# Reading a Nanobody Interface on an Oxidoreductase Dimerisation Domain

## The two chains and the site

The target is a pyridine nucleotide-disulphide oxidoreductase dimerisation domain-containing protein from Alphaproteobacteria, and the sequence shown may be only one domain of it. The binder is a nanobody of 113 residues. Both chains are numbered sequentially from the first residue shown, so the nanobody positions do not follow an antibody numbering scheme.

Target: MRKKKKFNYYNIPTAVFSYPNYAFVGFSEHEAKKKFTQVEVFKSTFTPLKYSMSKIKSKVFIKLIVSGKQQKIRGIHYIGENAAEIIQGFSVAVVNGLTKKQLDRTLGIHPTSAEEIVTLKNKQY

Starting binder: EVQLVESGGGVVQPGGSLRLSCVASRIDYDLEVMAWYRQTPGNQRDWLATIIDDKVEFYADSVKGRFTVSRDNAKNTVYLQMNSLRPEDTALYYCRDELNAYWGQGTLVTVSS

Predicted complex (target, then binder):
Amino acid sequence: MRKKKKFNYYNIPTAVFSYPNYAFVGFSEHEAKKKFTQVEVFKSTFTPLKYSMSKIKSKVFIKLIVSGKQQKIRGIHYIGENAAEIIQGFSVAVVNGLTKKQLDRTLGIHPTSAEEIVTLKNKQY
Amino acid sequence: EVQLVESGGGVVQPGGSLRLSCVASRIDYDLEVMAWYRQTPGNQRDWLATIIDDKVEFYADSVKGRFTVSRDNAKNTVYLQMNSLRPEDTALYYCRDELNAYWGQGTLVTVSS
Repeated sequence: MRKKKKFNYYNIPTAVFSYPNYAFVGFSEHEAKKKFTQVEVFKSTFTPLKYSMSKIKSKVFIKLIVSGKQQKIRGIHYIGENAAEIIQGFSVAVVNGLTKKQLDRTLGIHPTSAEEIVTLKNKQY
Repeated sequence: EVQLVESGGGVVQPGGSLRLSCVASRIDYDLEVMAWYRQTPGNQRDWLATIIDDKVEFYADSVKGRFTVSRDNAKNTVYLQMNSLRPEDTALYYCRDELNAYWGQGTLVTVSS
């Protein structure tokens, strides 16, 4: 009788308490490239709109990892204010098997930093 | 199969300086989001600084103004420049790939007269 490995490990949303705030759900890029074929990565680094005209040097970094022909989301990584709260919300999508196409159909809440996760379709990395 | 290797630790007098280096075992490894931590015996690892690519730097209040994180893209190396060192900076210093959760093995810094 073969026991299934911990299938939830890569679906567990995780917050790393560092400065800046970091949270993720799913695989790292390195892990995804070992496990899946046709891995694609989307990235953005930007200044939140509320800081764009100030001396505050606060940035957000987002990395989205997909795999296969359907571009199934394998990981979302977020560095910036409110990372844990944002990733908690998006973890539902990852756990339920969302694809890049489905993600991109979601309207972003403007102006938020989190809306960048659903608007990455114009960035190629 | 990727290992992070710290170097540059050693013994230094108070007020002195050291520069720590962190490299990946693979030359094509992306050090996209890298951080430095330190640990004293019996304590949790304390975050010190984070660098995103070679552009954005963050520092803990305890080291702001004394430590500088930087990156040399040509050498694929991340540095921690430590100035005005104090005895309380004595610790094992680690670099970490934040996105892939890889730790180095650490390099020891001892600040004593």

Every structure and every binding outcome described here comes from computation; none was measured in the laboratory.

In the starting model, the nanobody's three loops (CDR1, CDR2 and CDR3) lie across a mixed surface. The target offers an oily, aromatic area around Y22, F61 and I79, a basic area at K43, K59 and K63, and a short helical stretch carrying E29, H30 and E31. Binder E32 in CDR1 pairs with the target's K43 and K63. Binder L99 in CDR3 packs against Y22, F61, K63 and H77, while its neighbours N100 and Y102 hydrogen-bond to S28 and H30. In CDR2, F58 rests on P20 and I52 on F61. Each step below changes one or two binder residues in the best design so far, called the parent.

## CDR1 and CDR3 around H30 and E31

Following D30→E/Y102→L, in CDR1 and CDR3, the target is predicted to be bound about as well as by the parent, which stays in place. Binder D30 makes only slight contact with the target's K43, and the longer E30 reaches it in a salt bridge. Y102, however, gives up its hydrogen bond and packing on the target's H30, and L102 finds no steady partner. A gain at one position and a loss at the other may roughly cancel.

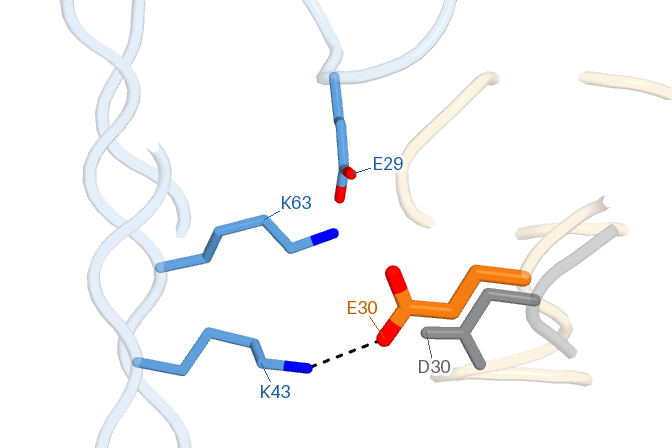
Binder D30→E, with the old side chain in gray, the new one in orange and target residues E29, K43 and K63 in blue. In every panel, a dashed line is a polar contact in that particular model; the text goes by what most predictions agree on, which may be fewer bonds.

The N100→R form of the binder, changed in CDR3, is predicted to grip the target far more tightly, and it becomes the parent. N100 hydrogen-bonds to the target's S28; R100 instead forms a salt bridge with E31. Opposite charges make that a natural pairing. The whole binder also shifts in the model: D28 now pairs with the target's K34 and D30 packs on H30, while E32 loses its salt bridge to K43 and T50 its contacts with Y19 and P20. The gain therefore belongs to the new placement as well as to the arginine.

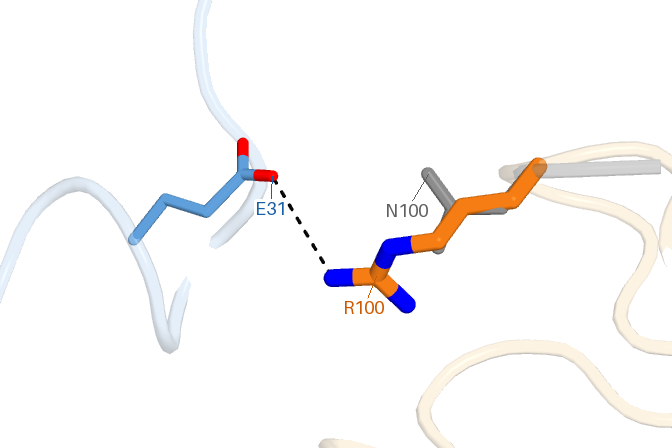
Binder N100→R, with the old binder laid onto the new pose, beside target residue E31.

## CDR2 over the lysines, CDR3 in the aromatic patch

The binder with D53→G/F58→G, both in CDR2, should bind the target far less avidly than the parent, by this prediction, and is set aside. In the parent, D53 forms salt bridges with the target's K43 and K63, though it also sits near the like-charged E29. F58 packs on P20, K59 and I79. Glycine has no side chain to supply either the charge or the ring. The model does not settle on a reliable placement for this variant, so its own contacts cannot be read, and the two losses cannot be separated.

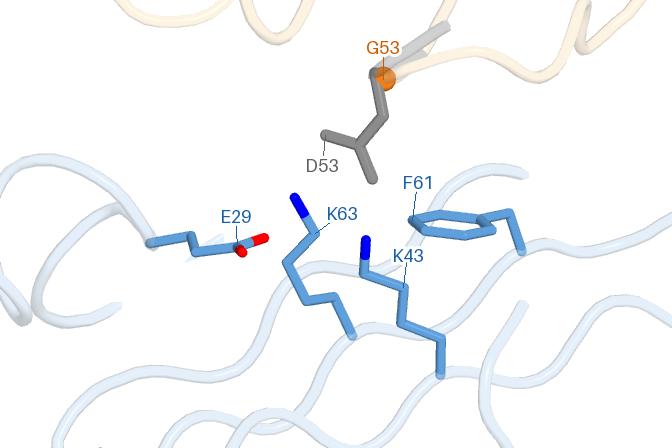
Binder D53→G, with the variant laid onto the earlier design's pose, near target residues E29, K43, F61 and K63.

The D54→E/L99→Y variant, changed in CDR2 and CDR3, is predicted to bind the target better, and it becomes the parent. Position 54 has no steady target contact before or after. At position 99, leucine packs on the target's Y22 and F24; tyrosine keeps both, adds S28, E31 and H77, and hydrogen-bonds to E31 and to the backbone of S28. A larger, aromatic side chain with a polar end plausibly suits this mixed patch. The contacts point towards Y99, but the paired change does not prove it.

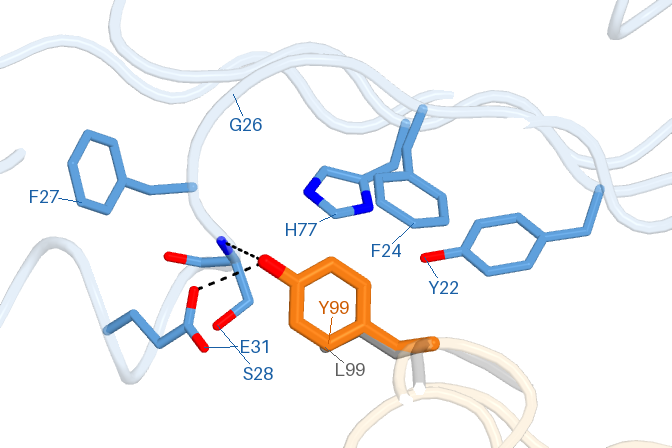
Binder L99→Y among target residues Y22, F24, G26, F27, S28, E31 and H77.

## CDR1 beside H30 and its neighbours

Following D30→V/E32→G, both in CDR1, the target is predicted to be bound worse than by the parent, which is kept. D30 packs on the target's H30 and forms a salt bridge with K34; V30 retains only the packing. E32 hydrogen-bonds to S28 and H30, and G32 touches nothing steadily. New contacts appear in CDR3, including a salt bridge from R100 to E31, but they do not make up the difference. The likely cost is the loss of polar and charged partners, shared between the two positions in a proportion this step cannot reveal.

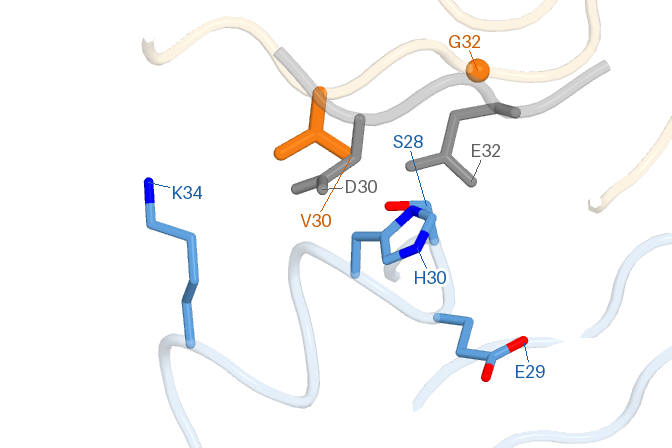
Binder D30→V and E32→G near target residues S28, E29, H30 and K34.

The L31→V/F58→V form of the binder, changed in CDR1 and CDR2, is predicted to grip the target less tightly, so the parent remains. L31 has only a marginal contact with the target's H30, and V31 has none. The larger change is at position 58, where phenylalanine packs on P20, K59, F61 and I79 but valine reaches only P20. The smaller side chain probably leaves much of that surface uncovered, although D30 also loses its salt bridge to K34 here.

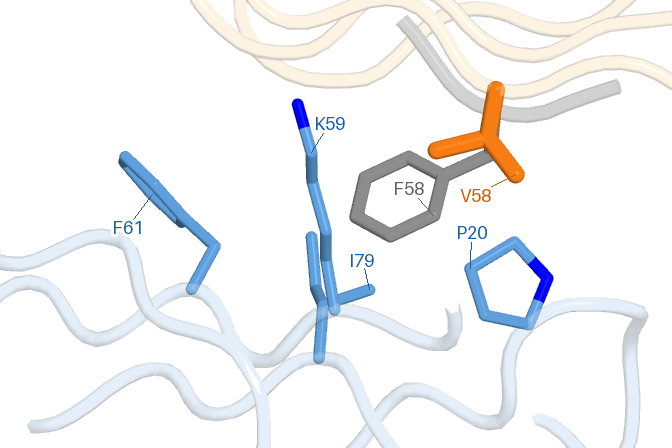
Binder F58→V near target residues P20, K59, F61 and I79.

The binder with L31→I/E98→L, in CDR1 and CDR3, should bind the target more avidly than the parent, according to the prediction, and it takes the parent's place. I31 touches the target's H30 as lightly as L31 did. E98 packs on Y22, and L98 does so while also reaching V16. An oily side chain is a more natural neighbour for these two residues than a charged one, which makes E98→L the likelier source of the gain, though the pair was never split.

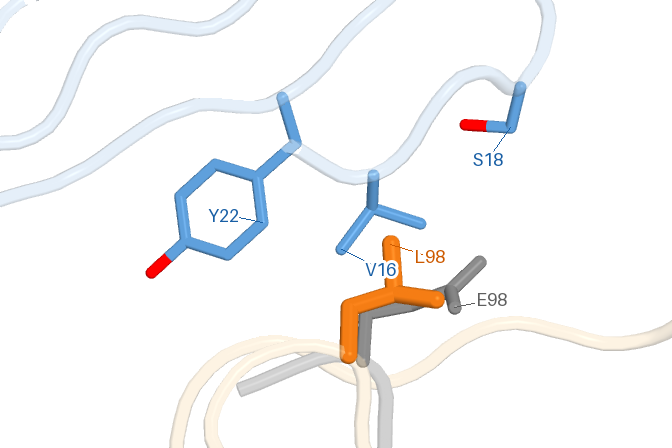
Binder E98→L near target residues V16, S18 and Y22.

## CDR1 and CDR2 across F61

The E32→Y/I52→T variant, changed in CDR1 and CDR2, is predicted to bind the target far worse, and the parent stands. E32 loses its hydrogen bonds to the target's S28 and H30; Y32 packs on both and on H77 instead. I52 packs on F61 and I79, while T52 keeps only F61. The salt bridge to K43 also passes from D53 to E54. Replacing a small acid with a bulky ring may disturb this part of CDR1, but the contacts listed do not fully account for so large a drop.

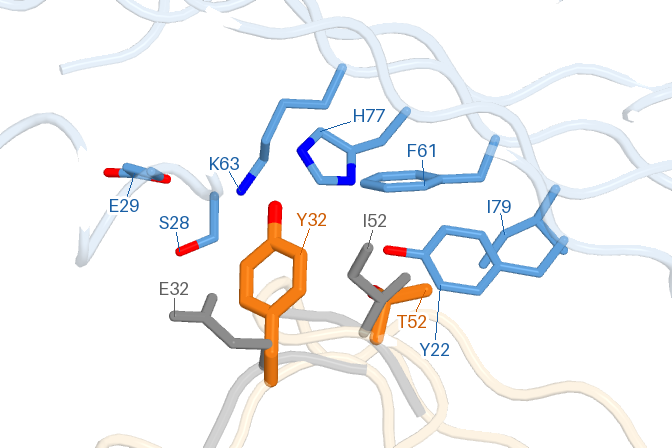
Binder E32→Y and I52→T near target residues Y22, S28, E29, F61, K63, H77 and I79.

Following D53→Q/V56→N, both in CDR2, the target is predicted to be bound far worse than by the parent, which again stays. D53 gives up its salt bridges to the target's K43 and K63, and the uncharged Q53 packs on F61 instead. V56 packs on F61, whereas N56 only grazes T45, K59 and F61. Losing a negative charge beside two lysines and an oily contact beside a ring are both plausible costs, and this step does not weigh one against the other.

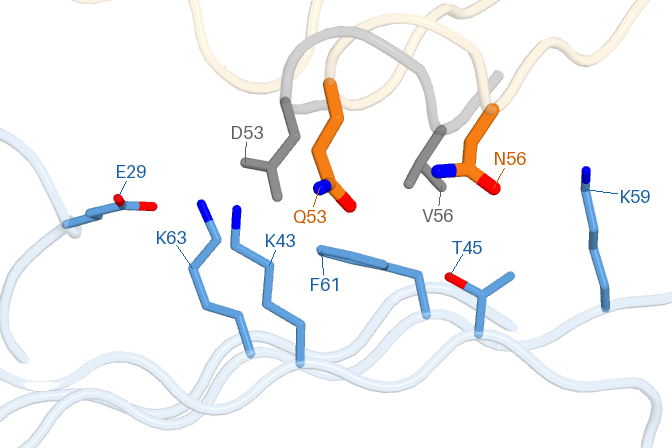
Binder D53→Q and V56→N near target residues E29, K43, T45, K59, F61 and K63.

The D53→L/F58→W form of the binder, changed at two CDR2 positions, is predicted to grip the target about as tightly as the parent, which is retained. L53 loses both salt bridges and has only faint contact with the target's E29 and K63. W58 keeps all the packing of F58, on P20, K59, F61 and I79, and adds a hydrogen bond to the backbone of K59. The tryptophan may offset what the leucine gives up, but with both changed at once that remains a guess.

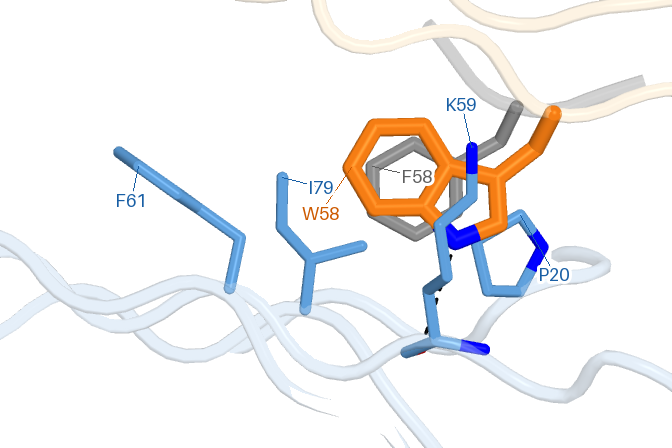
Binder F58→W near target residues P20, K59, F61 and I79.

## Position 99 and its surroundings

The binder with Y99→L, a single CDR3 substitution, should bind the target less avidly than the parent, the prediction says, and it is not carried forward. Y99 packs on the target's F24, S28, E31 and H77 and hydrogen-bonds to E31 and to the backbones of G26 and S28. L99 retains F24, regains Y22 and loses the rest. Since nothing else is changed, this supports the view that tyrosine contributed to the earlier gain at this position.

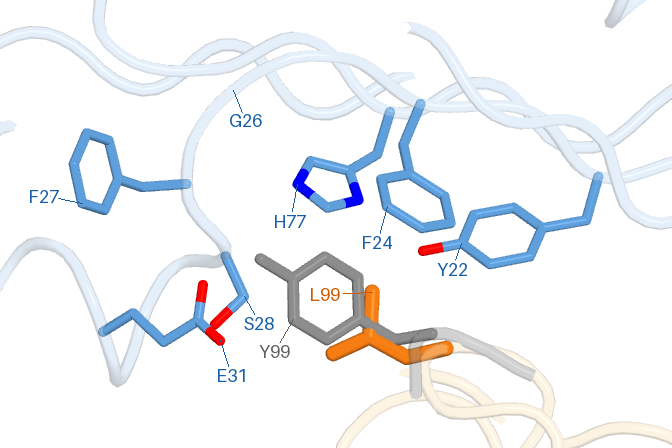
Binder Y99→L among target residues Y22, F24, G26, F27, S28, E31 and H77.

The Y99→F variant, at the same CDR3 position, is predicted to bind the target about as well, and the parent is unchanged. Phenylalanine is tyrosine without the hydroxyl group, so all three hydrogen bonds disappear. The packing on the target's F24, S28, E31 and H77 survives, and Y22 joins it. The ring therefore appears to matter more than the hydrogen bonds.

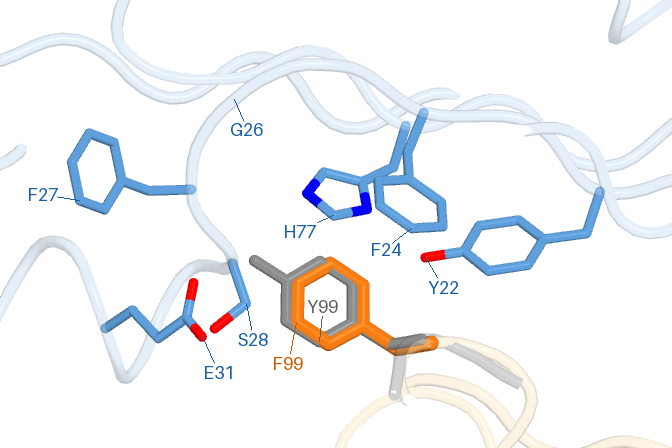
Binder Y99→F among target residues Y22, F24, G26, F27, S28, E31 and H77.

Following V33→M/V56→F, in CDR1 and CDR2, the target is predicted to be bound about as well as by the parent, which holds its place. M33 keeps V33's packing on the target's Y22 and adds I79. F56 spreads from F61 to K43, T45 and Y125. Against this, D53 no longer packs on K43, F58 leaves P20, and the backbone of E57 loses its hydrogen bond to K59. The added bulk may gain locally what it costs nearby.

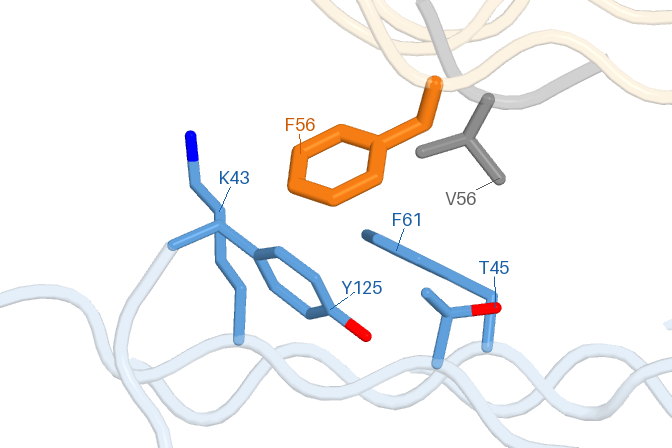
Binder V56→F near target residues K43, T45, F61 and Y125.

The Y99→K form of the binder, again in CDR3, is predicted to grip the target less tightly, so the parent continues. K99 does form a salt bridge with the target's E31 and still packs on F24 and S28, but its contact with H77 is gone. D30 also loses its salt bridge to K34. A well-matched charge does not seem to replace the ring here.

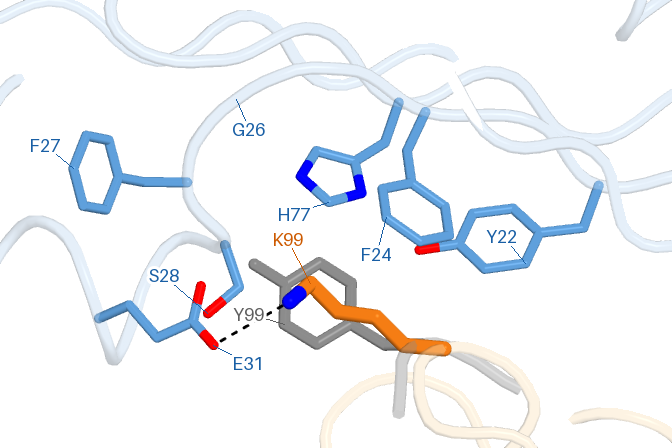
Binder Y99→K among target residues Y22, F24, G26, F27, S28, E31 and H77.

The binder with R100→Y, next door in CDR3, should bind the target about as avidly as the parent, by prediction, and does not replace it. R100 holds the target's E31 through a salt bridge; Y100 holds the same residue through a hydrogen bond and packing. Two different chemistries thus appear to serve E31 comparably well.

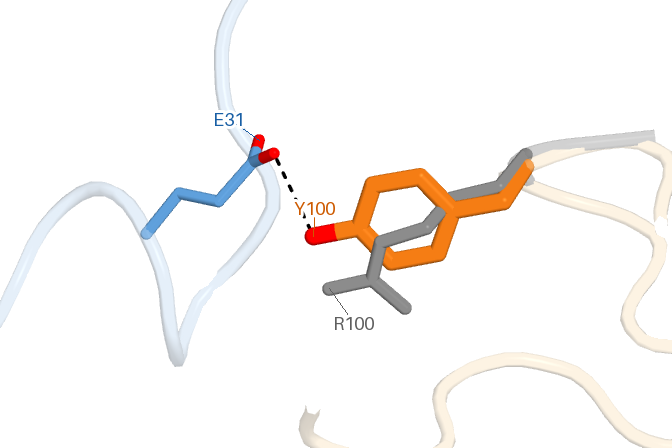
Binder R100→Y beside target residue E31.

The Y99→G variant, returning to the neighbouring CDR3 position, is predicted to bind the target worse, and the parent is kept. G99 retains only a trace of contact with the target's Y22 and F24. E32 gains a salt bridge to K63 but no longer packs on H30. With no side chain, position 99 probably leaves the aromatic patch largely unfilled.

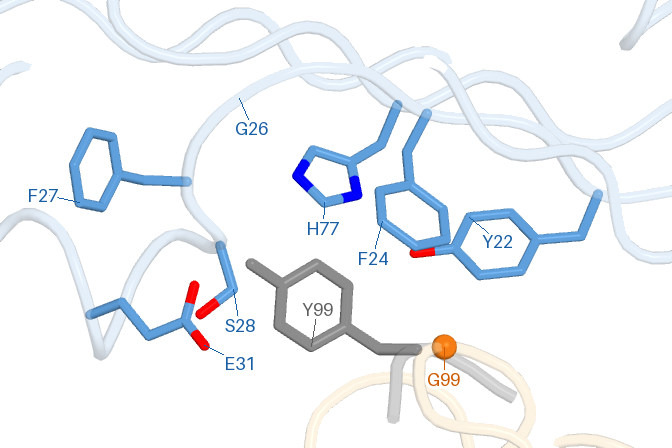
Binder Y99→G among target residues Y22, F24, G26, F27, S28, E31 and H77.

## CDR2 at F61 and CDR1 at H30

Following I52→T/F58→W, both in CDR2, the target is predicted to be bound better than by the parent, and this design replaces it. T52 keeps its packing on the target's F61 but gives up I79, which V33 now contacts. W58 packs on the same four residues as F58: P20, K59, F61 and I79. T50 regains a hydrogen bond to the backbone of Y19 and packing on P20. The broader ring of tryptophan may cover its patch more fully, but the contacts do not show which substitution matters more. They do show that T52 is compatible with a strong prediction, which casts more suspicion on Y32 in the earlier E32→Y/I52→T pair.

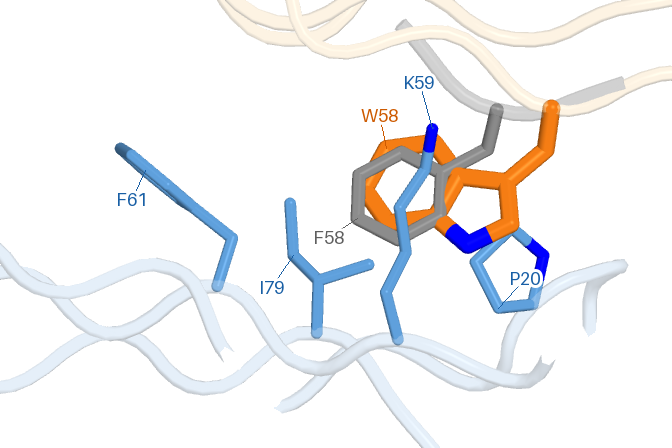
Binder F58→W near target residues P20, K59, F61 and I79.

The D30→W/E32→N form of the binder, changed twice in CDR1, is predicted to grip the target about as tightly as the parent, which is not displaced. W30 still packs on the target's H30 but loses the salt bridge to K34. N32 only brushes S28, losing its hydrogen bonds there and to H30. Elsewhere, E54 gains a salt bridge to K63. That gain may compensate, but the contacts alone do not settle why so much can be lost at so little predicted cost.

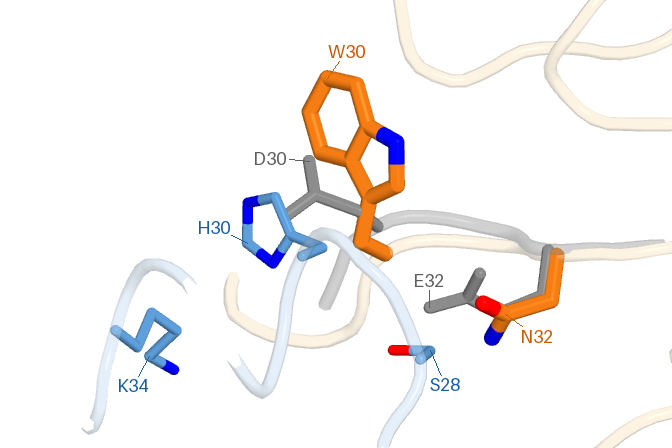
Binder D30→W and E32→N near target residues S28, H30 and K34.

## The best design

The best design is the parent that emerged from I52→T/F58→W. It differs from the starting binder by L31→I, I52→T, D54→E, F58→W, E98→L, L99→Y and N100→R, and it is predicted to bind far better than the start.

Final binder: EVQLVESGGGVVQPGGSLRLSCVASRIDYDIEVMAWYRQTPGNQRDWLATITDEKVEWYADSVKGRFTVSRDNAKNTVYLQMNSLRPEDTALYYCRDLYRAYWGQGTLVTVSS

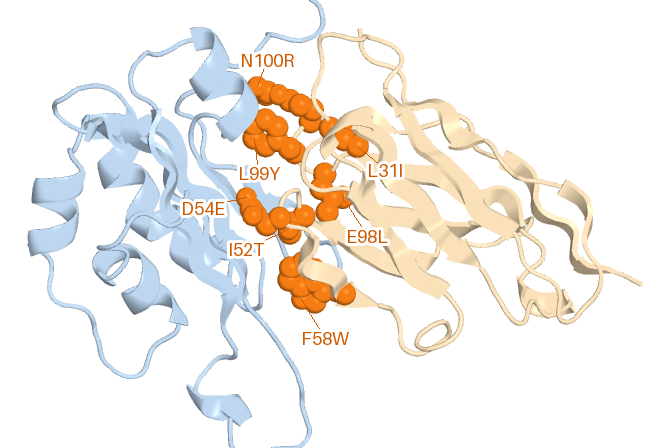
The whole final complex, with the target in pale blue, the binder in pale orange and the side chains that differ from the start as orange spheres.

## What this target wants from a binder

The predictions favor an aromatic side chain at position 99, set among the target's Y22, F24, S28, E31 and H77. This is the best-tested lesson: tyrosine and phenylalanine come out about equal, while leucine, lysine and glycine, each tried alone, all come out worse. Beside it, position 100 should engage E31. Arginine was far better than asparagine, with a shift in pose, and tyrosine roughly matches arginine. At position 98, an oily residue facing V16 and Y22 looks preferable to glutamate, although that change came paired with another.

In CDR2, position 58 favors a large aromatic residue over P20, K59, F61 and I79. Both designs with tryptophan held level or improved, and those with valine or glycine fell, always with a second substitution present. Position 52 accepts threonine against F61. An acid at position 53 suits K43 and K63, and designs with glycine or glutamine there fell sharply; yet leucine, paired with W58, held level, so the charge may not be indispensable. Position 56 seems to want an oily side chain near F61: phenylalanine held level alongside M33, while asparagine was part of a poor pair.

CDR1 is less clear-cut. D30 and E32 make sensible polar contacts with K34, S28 and H30, and the valine and glycine pair weakened the prediction, but tryptophan and asparagine together did not. Tyrosine at position 32 is best treated with caution.

Above all, the predictions advise against leaving the aromatic patch at position 99 or the surface under position 58 to a small side chain, and against expecting a single charge to do the work of a ring.